The target is a bacterial NIF system FeS cluster assembly NifU N-terminal domain-containing protein.

Target sequence: MDRQEAIEFLLDHYENPRNYGPLEEADVSLKGGNPGCADVITMYGRFDEQGRLAQVQWEGEGCTISRAAASYVTELTRGMTAEEIENLSFEDLIEDLGREVVMTRPTCATLALGTLKRGVHEYRMRKLSQQDDAPKQAHEQPQPPQSPQPGSAQ

Starting minibinder sequence: MSEWTDEDFDELKEEMSRQSAYFDEIFRRVRDMVRSGASPEELLEYGESLPPDEYLDYMIVYRYLMRRR

The two are predicted to dock like this:
């Protein structure tokens, strides 16, 4: 991808953000930020019964690169399993966005995917805790209802 | 407890205001160039001379202004 193509790609995602807005009762809802960039991106996700990311949304404020990257990440990750998302390469993301344009600001370019990876990881840990964990150490069975119900949406 | 609070949002909103000031500076720069007689072609050439990430931000302002001519 040449420089001009990368610029046009990033401008399109910035000006026409895909999947922008919150997602109610999401399995994943995590706010991420970079102190050096002053960016705030929240990533939302809902997995289907097959364990694939059926819906992914984002919202927030940030520089041009971080907002365009968030928009692209929602398209990239839709339909992936949690494991596939956690294994996505940040270097591949940078190449997809246009390395020549984003390489000086990698923390902006990677914020959305990094936030989603952490949210997906925390979701998996919560599910494991809900299967066996009590609110206190050896407390009785916890109430799992804090988690979204991916199949409960009619 | 909560994943985030209204206070967390307010603090981060303050930092985002500094990024907004960055775009205001680009807008002021372009306005000064126009007042000095720069043509649309000269404005584009200026943007193209910037590092690629700055060119991206510049193009946000440039395209906004070109649409309002």
């Amino acid at each position: 991808m040449d420089r001009q193509e990368a610029i046009e790609f990033l401008l399109d995602h910035y000006e026409n953000p895909r999947n922008y807005g919150p997602l109610e009762e999401a399995d994943v809802s995590l706010k991420g930020g970079n102190p050096g960039c002053a960016d705030v991106i929240t990533m939302y996700g809902r997995f289907d019964e097959q364990g694939r990311l059926a819906q992914v949304q984002w919202e927030g404020e940030g520089c041009t690169i971080s907002r365009a990257a968030a928009s692209y990440v929602t398209e990239l990750t839709r339909g992936m399993t949690a494991e596939e998302i956690e294994n996505l390469s940040f270097e591949d993301l940078i190449e997809d966005l246009g390395r020549e344009v984003v390489m000086t600001r990698p923390t902006c370019a990677t914020l959305a995917l990094g936030t989603l990876k952490r949210g997906v990881h925390e979701y998996r840990m919560r599910k494991l805790s809900q299967q066996d964990d009590a609110p206190k150490q050896a407390h009785e069975q916890p109430q799992p209802p804090q988690s979204p119900q991916p199949g409960s949406a009619q | 407890m909560s994943e985030w609070t209204d206070e967390d949002f307010d603090e981060l909103k303050e930092e985002m205001s500094r990024q907004s000031a960055y775009f205001d500076e680009i807008f002021r720069r372009v306005r000064d160039m126009v007042r000095s007689g720069a043509s649309p072609e000269e404005l584009l050439e200026y943007g193209e001379s910037l590092p690629p990430d700055e060119y991206l931000d510049y193009m946000i302002v440039y395209r906004y202004l070109m649409r309002r001519r």

All structures and binding effects here are computed rather than measured, so they could be mistaken.

Does A21P/Y55E give better predicted affinity than the starting design has? Yes, better affinity, and this variant becomes the working design. In binder helix 4, Tyr55 simply rested against target Ile7. Glu55 keeps that contact and adds a salt bridge to target Arg3 and a hydrogen bond to Gln4. In a binder loop, Pro21 grazes target Arg105, while nearby Gln19 gains a backbone hydrogen bond with target Thr64. The charge pairing plausibly helps, though either mutation could contribute.

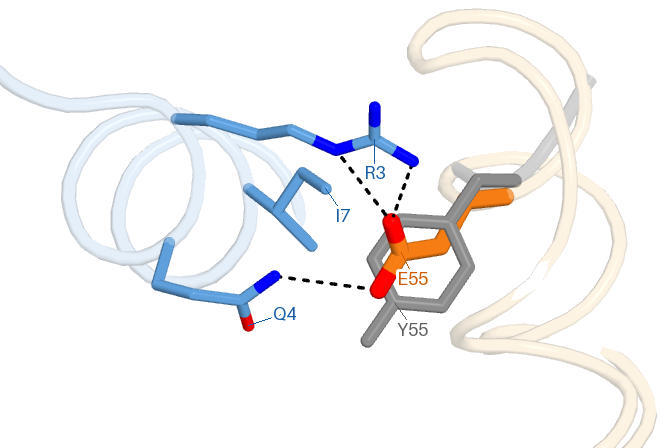
Y55E beside target Arg3, Gln4 and Ile7, with the old side chain gray, the new one orange and target residues blue. The close-ups each come from a single predicted structure, whose polar contacts are dashed; some don't hold up in repeat predictions, and the text doesn't count them.

In which direction does P52K/I60M push predicted binding? Sharply downward. In helix 4 of the working design, Pro52 nestles against target Arg3, Glu100 and Val101, and Ile60 against target Leu11, Tyr14 and Thr64. The variant cannot be placed reliably, so its contacts are unknown. A long, positive lysine may suit the space beside Arg3 less well than a compact proline.

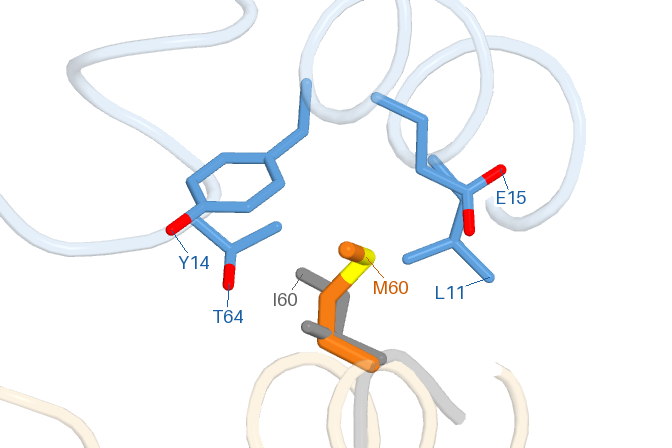
I60M with target Leu11, Tyr14, Glu15 and Thr64.

Is Q19R/R67I predicted to harm binding? Yes, it is likely harmful. The binder's Gln19 was hydrogen-bonded to target Tyr14 and Thr64, and its Arg67, in helix 4, formed a salt bridge with target Glu15. Neither replacement keeps a lasting contact, and binder Leu56 also loses touch with target Ile65. Either lost anchor could explain the decline.

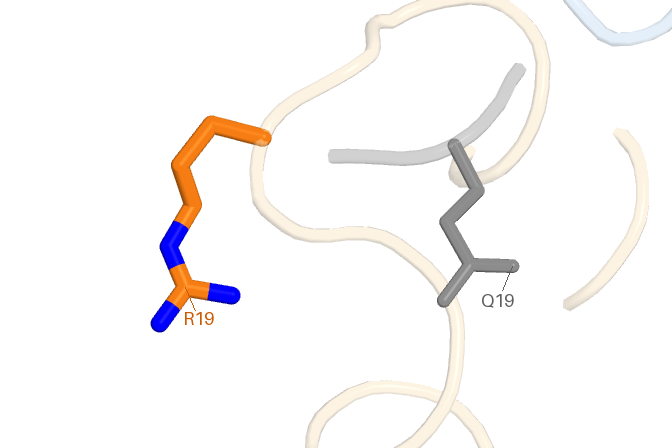
Q19R, with the old binder laid onto the new pose and no target residue near enough to draw.

Is predicted binding lost with L50M/P51Y/R63K? Yes, it declines steeply, and no trustworthy bound arrangement emerges. In the binder loop before helix 4, Leu50 hydrogen-bonded through its backbone to target Arg3, which Pro51 only brushed. Binder Arg63 lay against target Leu11 and paired with Glu15. Removing proline may loosen the loop, and lysine keeps arginine's charge without its broad hydrogen-bonding group, but these effects cannot be separated.

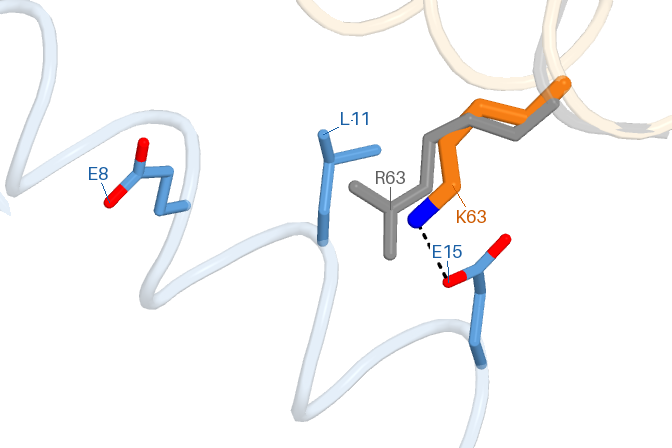
R63K with target Glu8, Leu11 and Glu15.

Would D53L/L56F tighten or loosen the modelled grip on the target? Loosen it considerably. In binder helix 4, Leu53 trades aspartate's hydrogen bond to target Thr104 for packing against Ile65 and Arg105. Binder Phe56 keeps leucine's contacts with target Leu10, Leu11, Ile65 and Val101 and adds Thr64, but binder Gln19 loses its backbone bond to that threonine. The added nonpolar contact apparently cannot repay the lost hydrogen bonds.

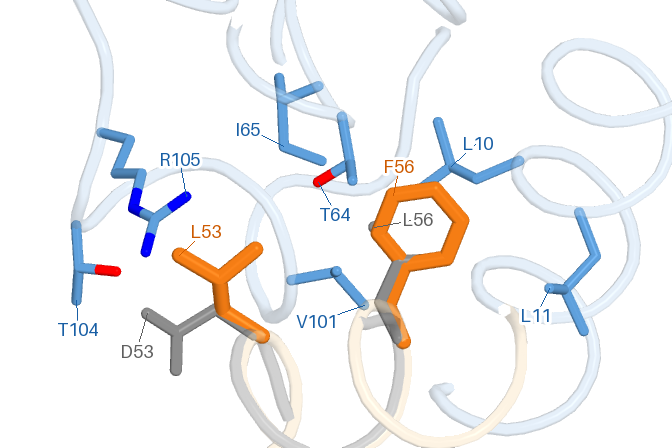
L56F and D53L with target Leu10, Leu11, Thr64, Ile65, Val101, Thr104 and Arg105.

Does P51D/P52Q/D53Q give better predicted affinity than the working design has? No, much poorer affinity, with no dependable placement. The binder gives up Pro52, which sat against target Arg3, Glu100 and Val101, and Asp53, which bonded to target Thr104. Losing consecutive prolines may also make the entrance to helix 4 too flexible.

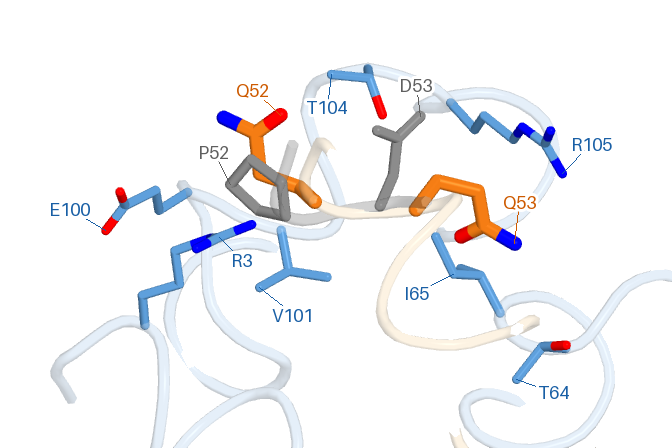
P52Q and D53Q with target Arg3, Thr64, Ile65, Glu100, Val101, Thr104 and Arg105.

Which way does P52Y/R67Y push computed binding? Far downward, leaving the new contacts uncertain. A bulky ring replaces binder Pro52 beside target Val101, and an uncharged tyrosine cannot reproduce binder Arg67's salt bridge to target Glu15. Both positions again look sensitive, although neither has been changed alone.

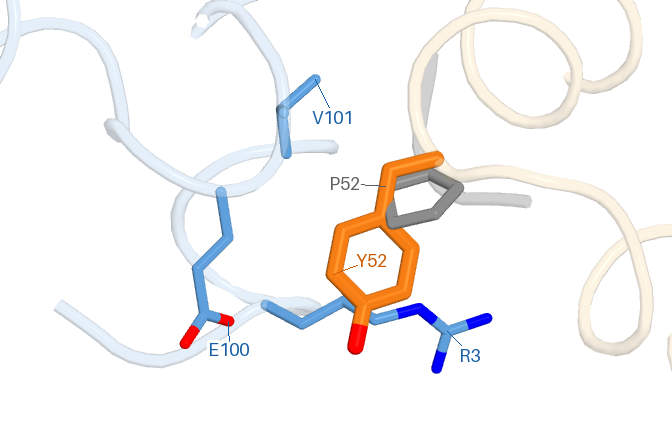
P52Y with target Arg3, Glu100 and Val101.

Is E55R/L56M/I60V expected to harm binding? Yes, it is likely very harmful. Binder Arg55 puts a positive charge near target Arg3, where glutamate made a salt bridge. Along the same helix, Met56 reaches target Thr64 but loses Ile65 and Val101, and Val60 no longer meets target Leu11. The binder's Gln19 and Leu50 also lose their backbone bonds to the target. Repulsion and these losses probably outweigh a new contact between binder Phe23 and target Thr64.

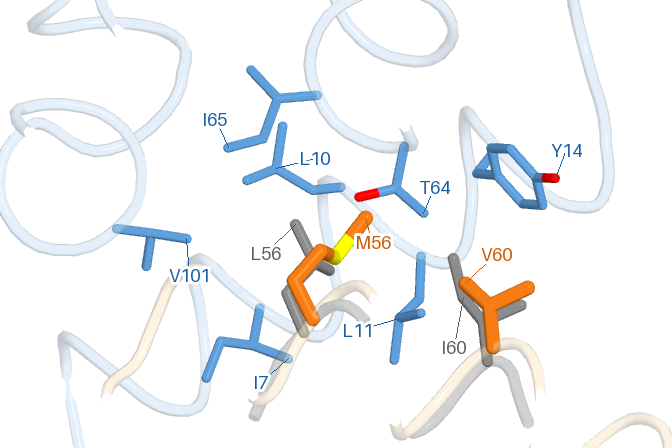
L56M and I60V with target Ile7, Leu10, Leu11, Tyr14, Thr64, Ile65 and Val101.

Is modelled binding lost with L50V/D57G? Yes, it falls greatly, and the binder's position becomes uncertain. Binder Asp57 held target Thr64 by a hydrogen bond and Arg105 by a salt bridge. Glycine has no side chain for either job and tends to destabilize helices. Valine might also disturb the backbone bond from binder position 50 to target Arg3.

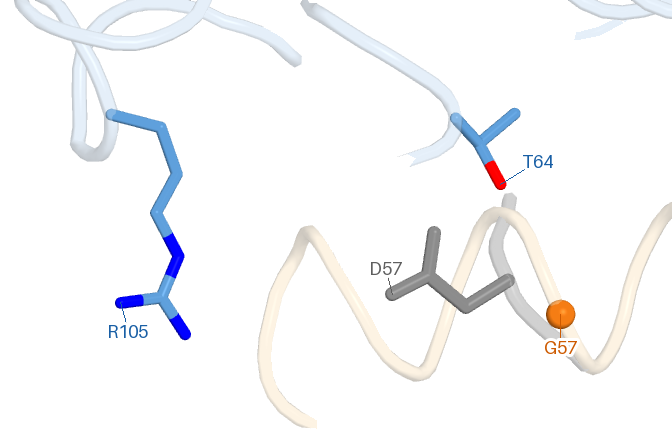
D57G with target Thr64 and Arg105.

Would R18N/Q19V tighten or loosen the predicted grip? Tighten it, and both loop mutations join the working design. Binder Val19 gives up glutamine's hydrogen bond to target Tyr14 but still leans on the ring, while adding packing and further backbone hydrogen bonding with target Thr64. Binder Asn18 skims target Gly62, as arginine did, and now Cys63 too. A short, branched side chain at position 19 may seat the loop better, though its effect is not isolated.

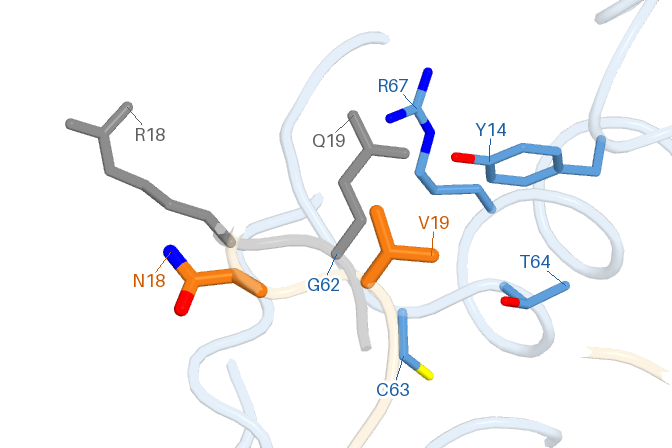
Q19V and R18N with target Tyr14, Gly62, Cys63, Thr64 and Arg67.

Does L50A/D57E improve on the working design's predicted affinity? No, affinity is far poorer, and no convincing complex forms in the model. Glutamate keeps binder Asp57's charge but is longer, so the links to target Thr64 and Arg105 may depend on exact reach. However, binder Leu50, whose backbone holds target Arg3, is replaced here too, and its loss could equally be responsible.

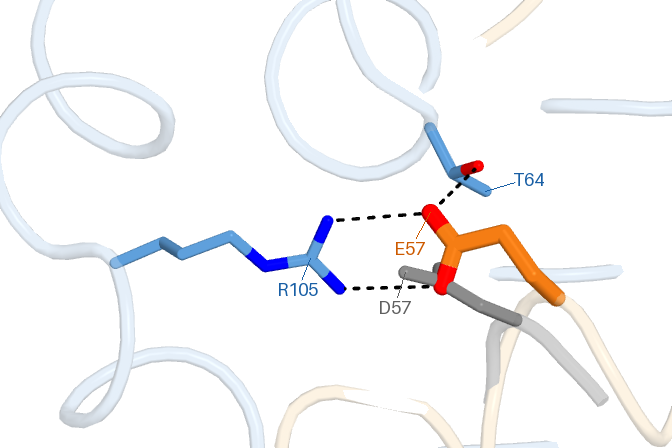
D57E with target Thr64 and Arg105.

In which direction does P21V/P51T move predicted binding? Strongly downward. Binder Pro21 rests against target Arg105 in the working design, whereas Val21 makes no persistent contact. Binder Thr51, like the proline before it, only grazes target Arg3. Elsewhere, binder Asp53 gains a salt bridge to Arg105 and binder Leu56 reaches target Ile7, so contacts explain the drop poorly. Lost loop rigidity is one possibility.

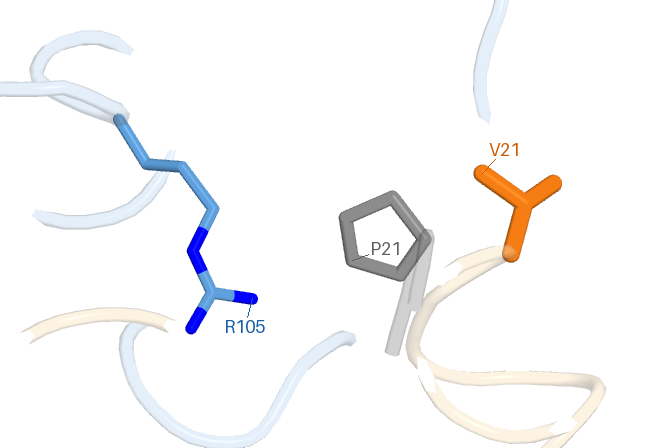
P21V with target Arg105.

Is E55L/L56W/R67L predicted to be harmful to binding? Yes, severely, and the variant has no reliable docked position. The leucines cannot form the salt bridges that binder Glu55 and Arg67 made with target Arg3 and Glu15. Tryptophan may also be too large for the hydrophobic patch around target Leu10, Ile65 and Val101 that binder Leu56 occupied.

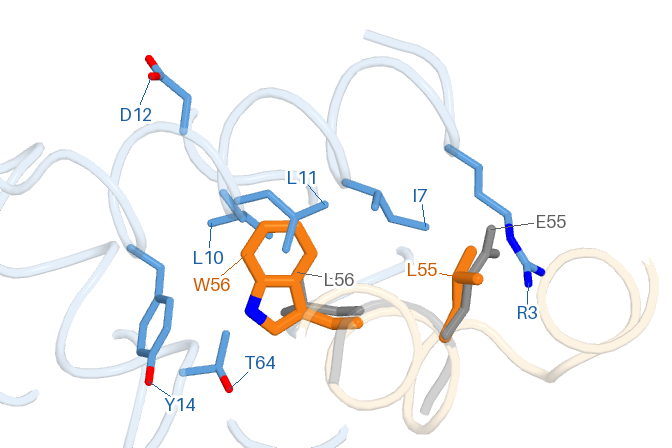
L56W and E55L, with the variant laid onto the earlier design's pose, beside target Arg3, Ile7, Leu10, Leu11, Asp12, Tyr14 and Thr64.

Is computed binding lost with V19K/R63Y? Yes, it declines heavily, and the new contacts cannot be trusted. Binder Val19 fitted against target Tyr14 and Thr64, where a long, positive lysine may be unwelcome, as arginine seemed to be. Tyrosine at binder position 63 also removes the charge that paired with target Glu15.

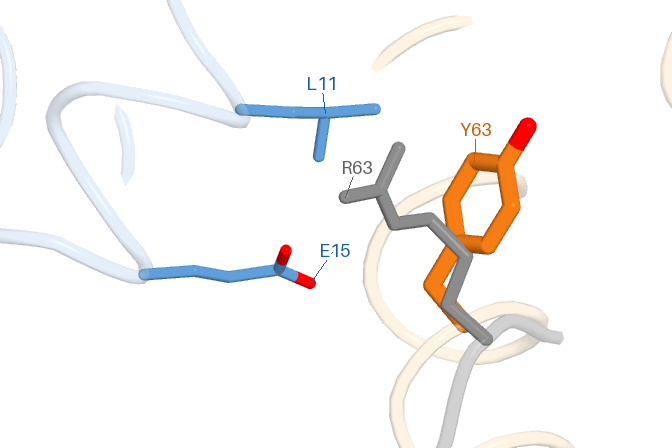
R63Y, with the variant laid onto the earlier design's pose, beside target Leu11 and Glu15.

Would S20G/I60A/Y64F tighten or loosen the modelled grip? Tighten it, so this variant becomes the working design. In the binder loop, Gly20 brushes target Cys63 as well as the Arg105 that serine grazed. In helix 4, Ala60 keeps isoleucine's contact with target Tyr14 but loses Thr64, while binder position 64 makes no lasting contact before or after. Binder Val19 also stops resting on Tyr14. The contacts do not explain the gain, though smaller side chains might ease crowding.

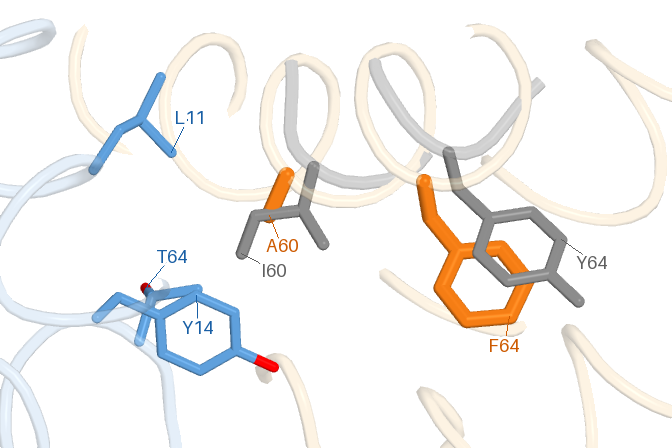
I60A and Y64F with target Leu11, Tyr14 and Thr64.

Does T5S/E11R/K13Y give better predicted affinity than the working design has? No, about equal affinity, and the mutations are not kept. Binder position 5 lies in a loop, and positions 11 and 13 in helix 1. None engages the target steadily with either side chain, which probably explains why even a charge reversal matters little.

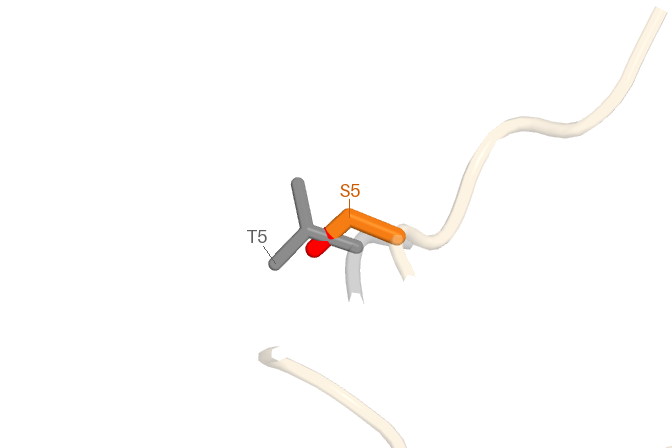
T5S, with no target residue near enough to draw.

The best design overall combines A21P/Y55E, R18N/Q19V and S20G/I60A/Y64F. It is predicted to bind far better than the starting design, through a confidently modelled interface.

Final sequence: MSEWTDEDFDELKEEMSNVGPYFDEIFRRVRDMVRSGASPEELLEYGESLPPDEELDYMAVYRFLMRRR

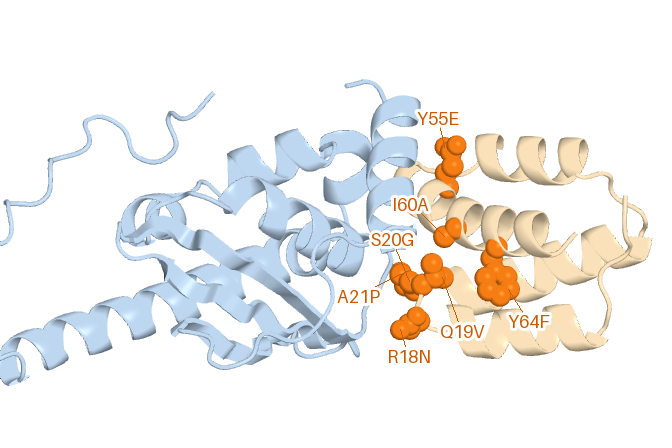
The whole final complex, with the target pale blue, the binder pale orange and side chains that differ from the start as orange spheres.

The predictions favor a binder whose helix 4 offers a moderately sized hydrophobic center flanked by matching charges. Leu56 covers target Leu10, Leu11, Thr64, Ile65 and Val101, compact Pro52 meets target Arg3, Glu100 and Val101, and a small Ala60 suffices beside target Tyr14. Among the binder's acids, Asp53 bonds to target Thr104, Glu55 to Arg3 and Gln4, and Asp57 to Thr64 and Arg105. Its Arg63 and Arg67 pair with target Glu15, the former also reaching Glu8. In the binder's loops, the favored residues are Val19 against target Thr64, Pro21 against target Arg105, and Leu50 with Pro51 near target Arg3.

The predictions disfavor positive charge at binder positions 19 and 55, aromatic bulk at 52 and 56, and loss of the interface prolines, aspartates or arginines. Because every variant combines mutations, each of these single-position preferences remains an inference.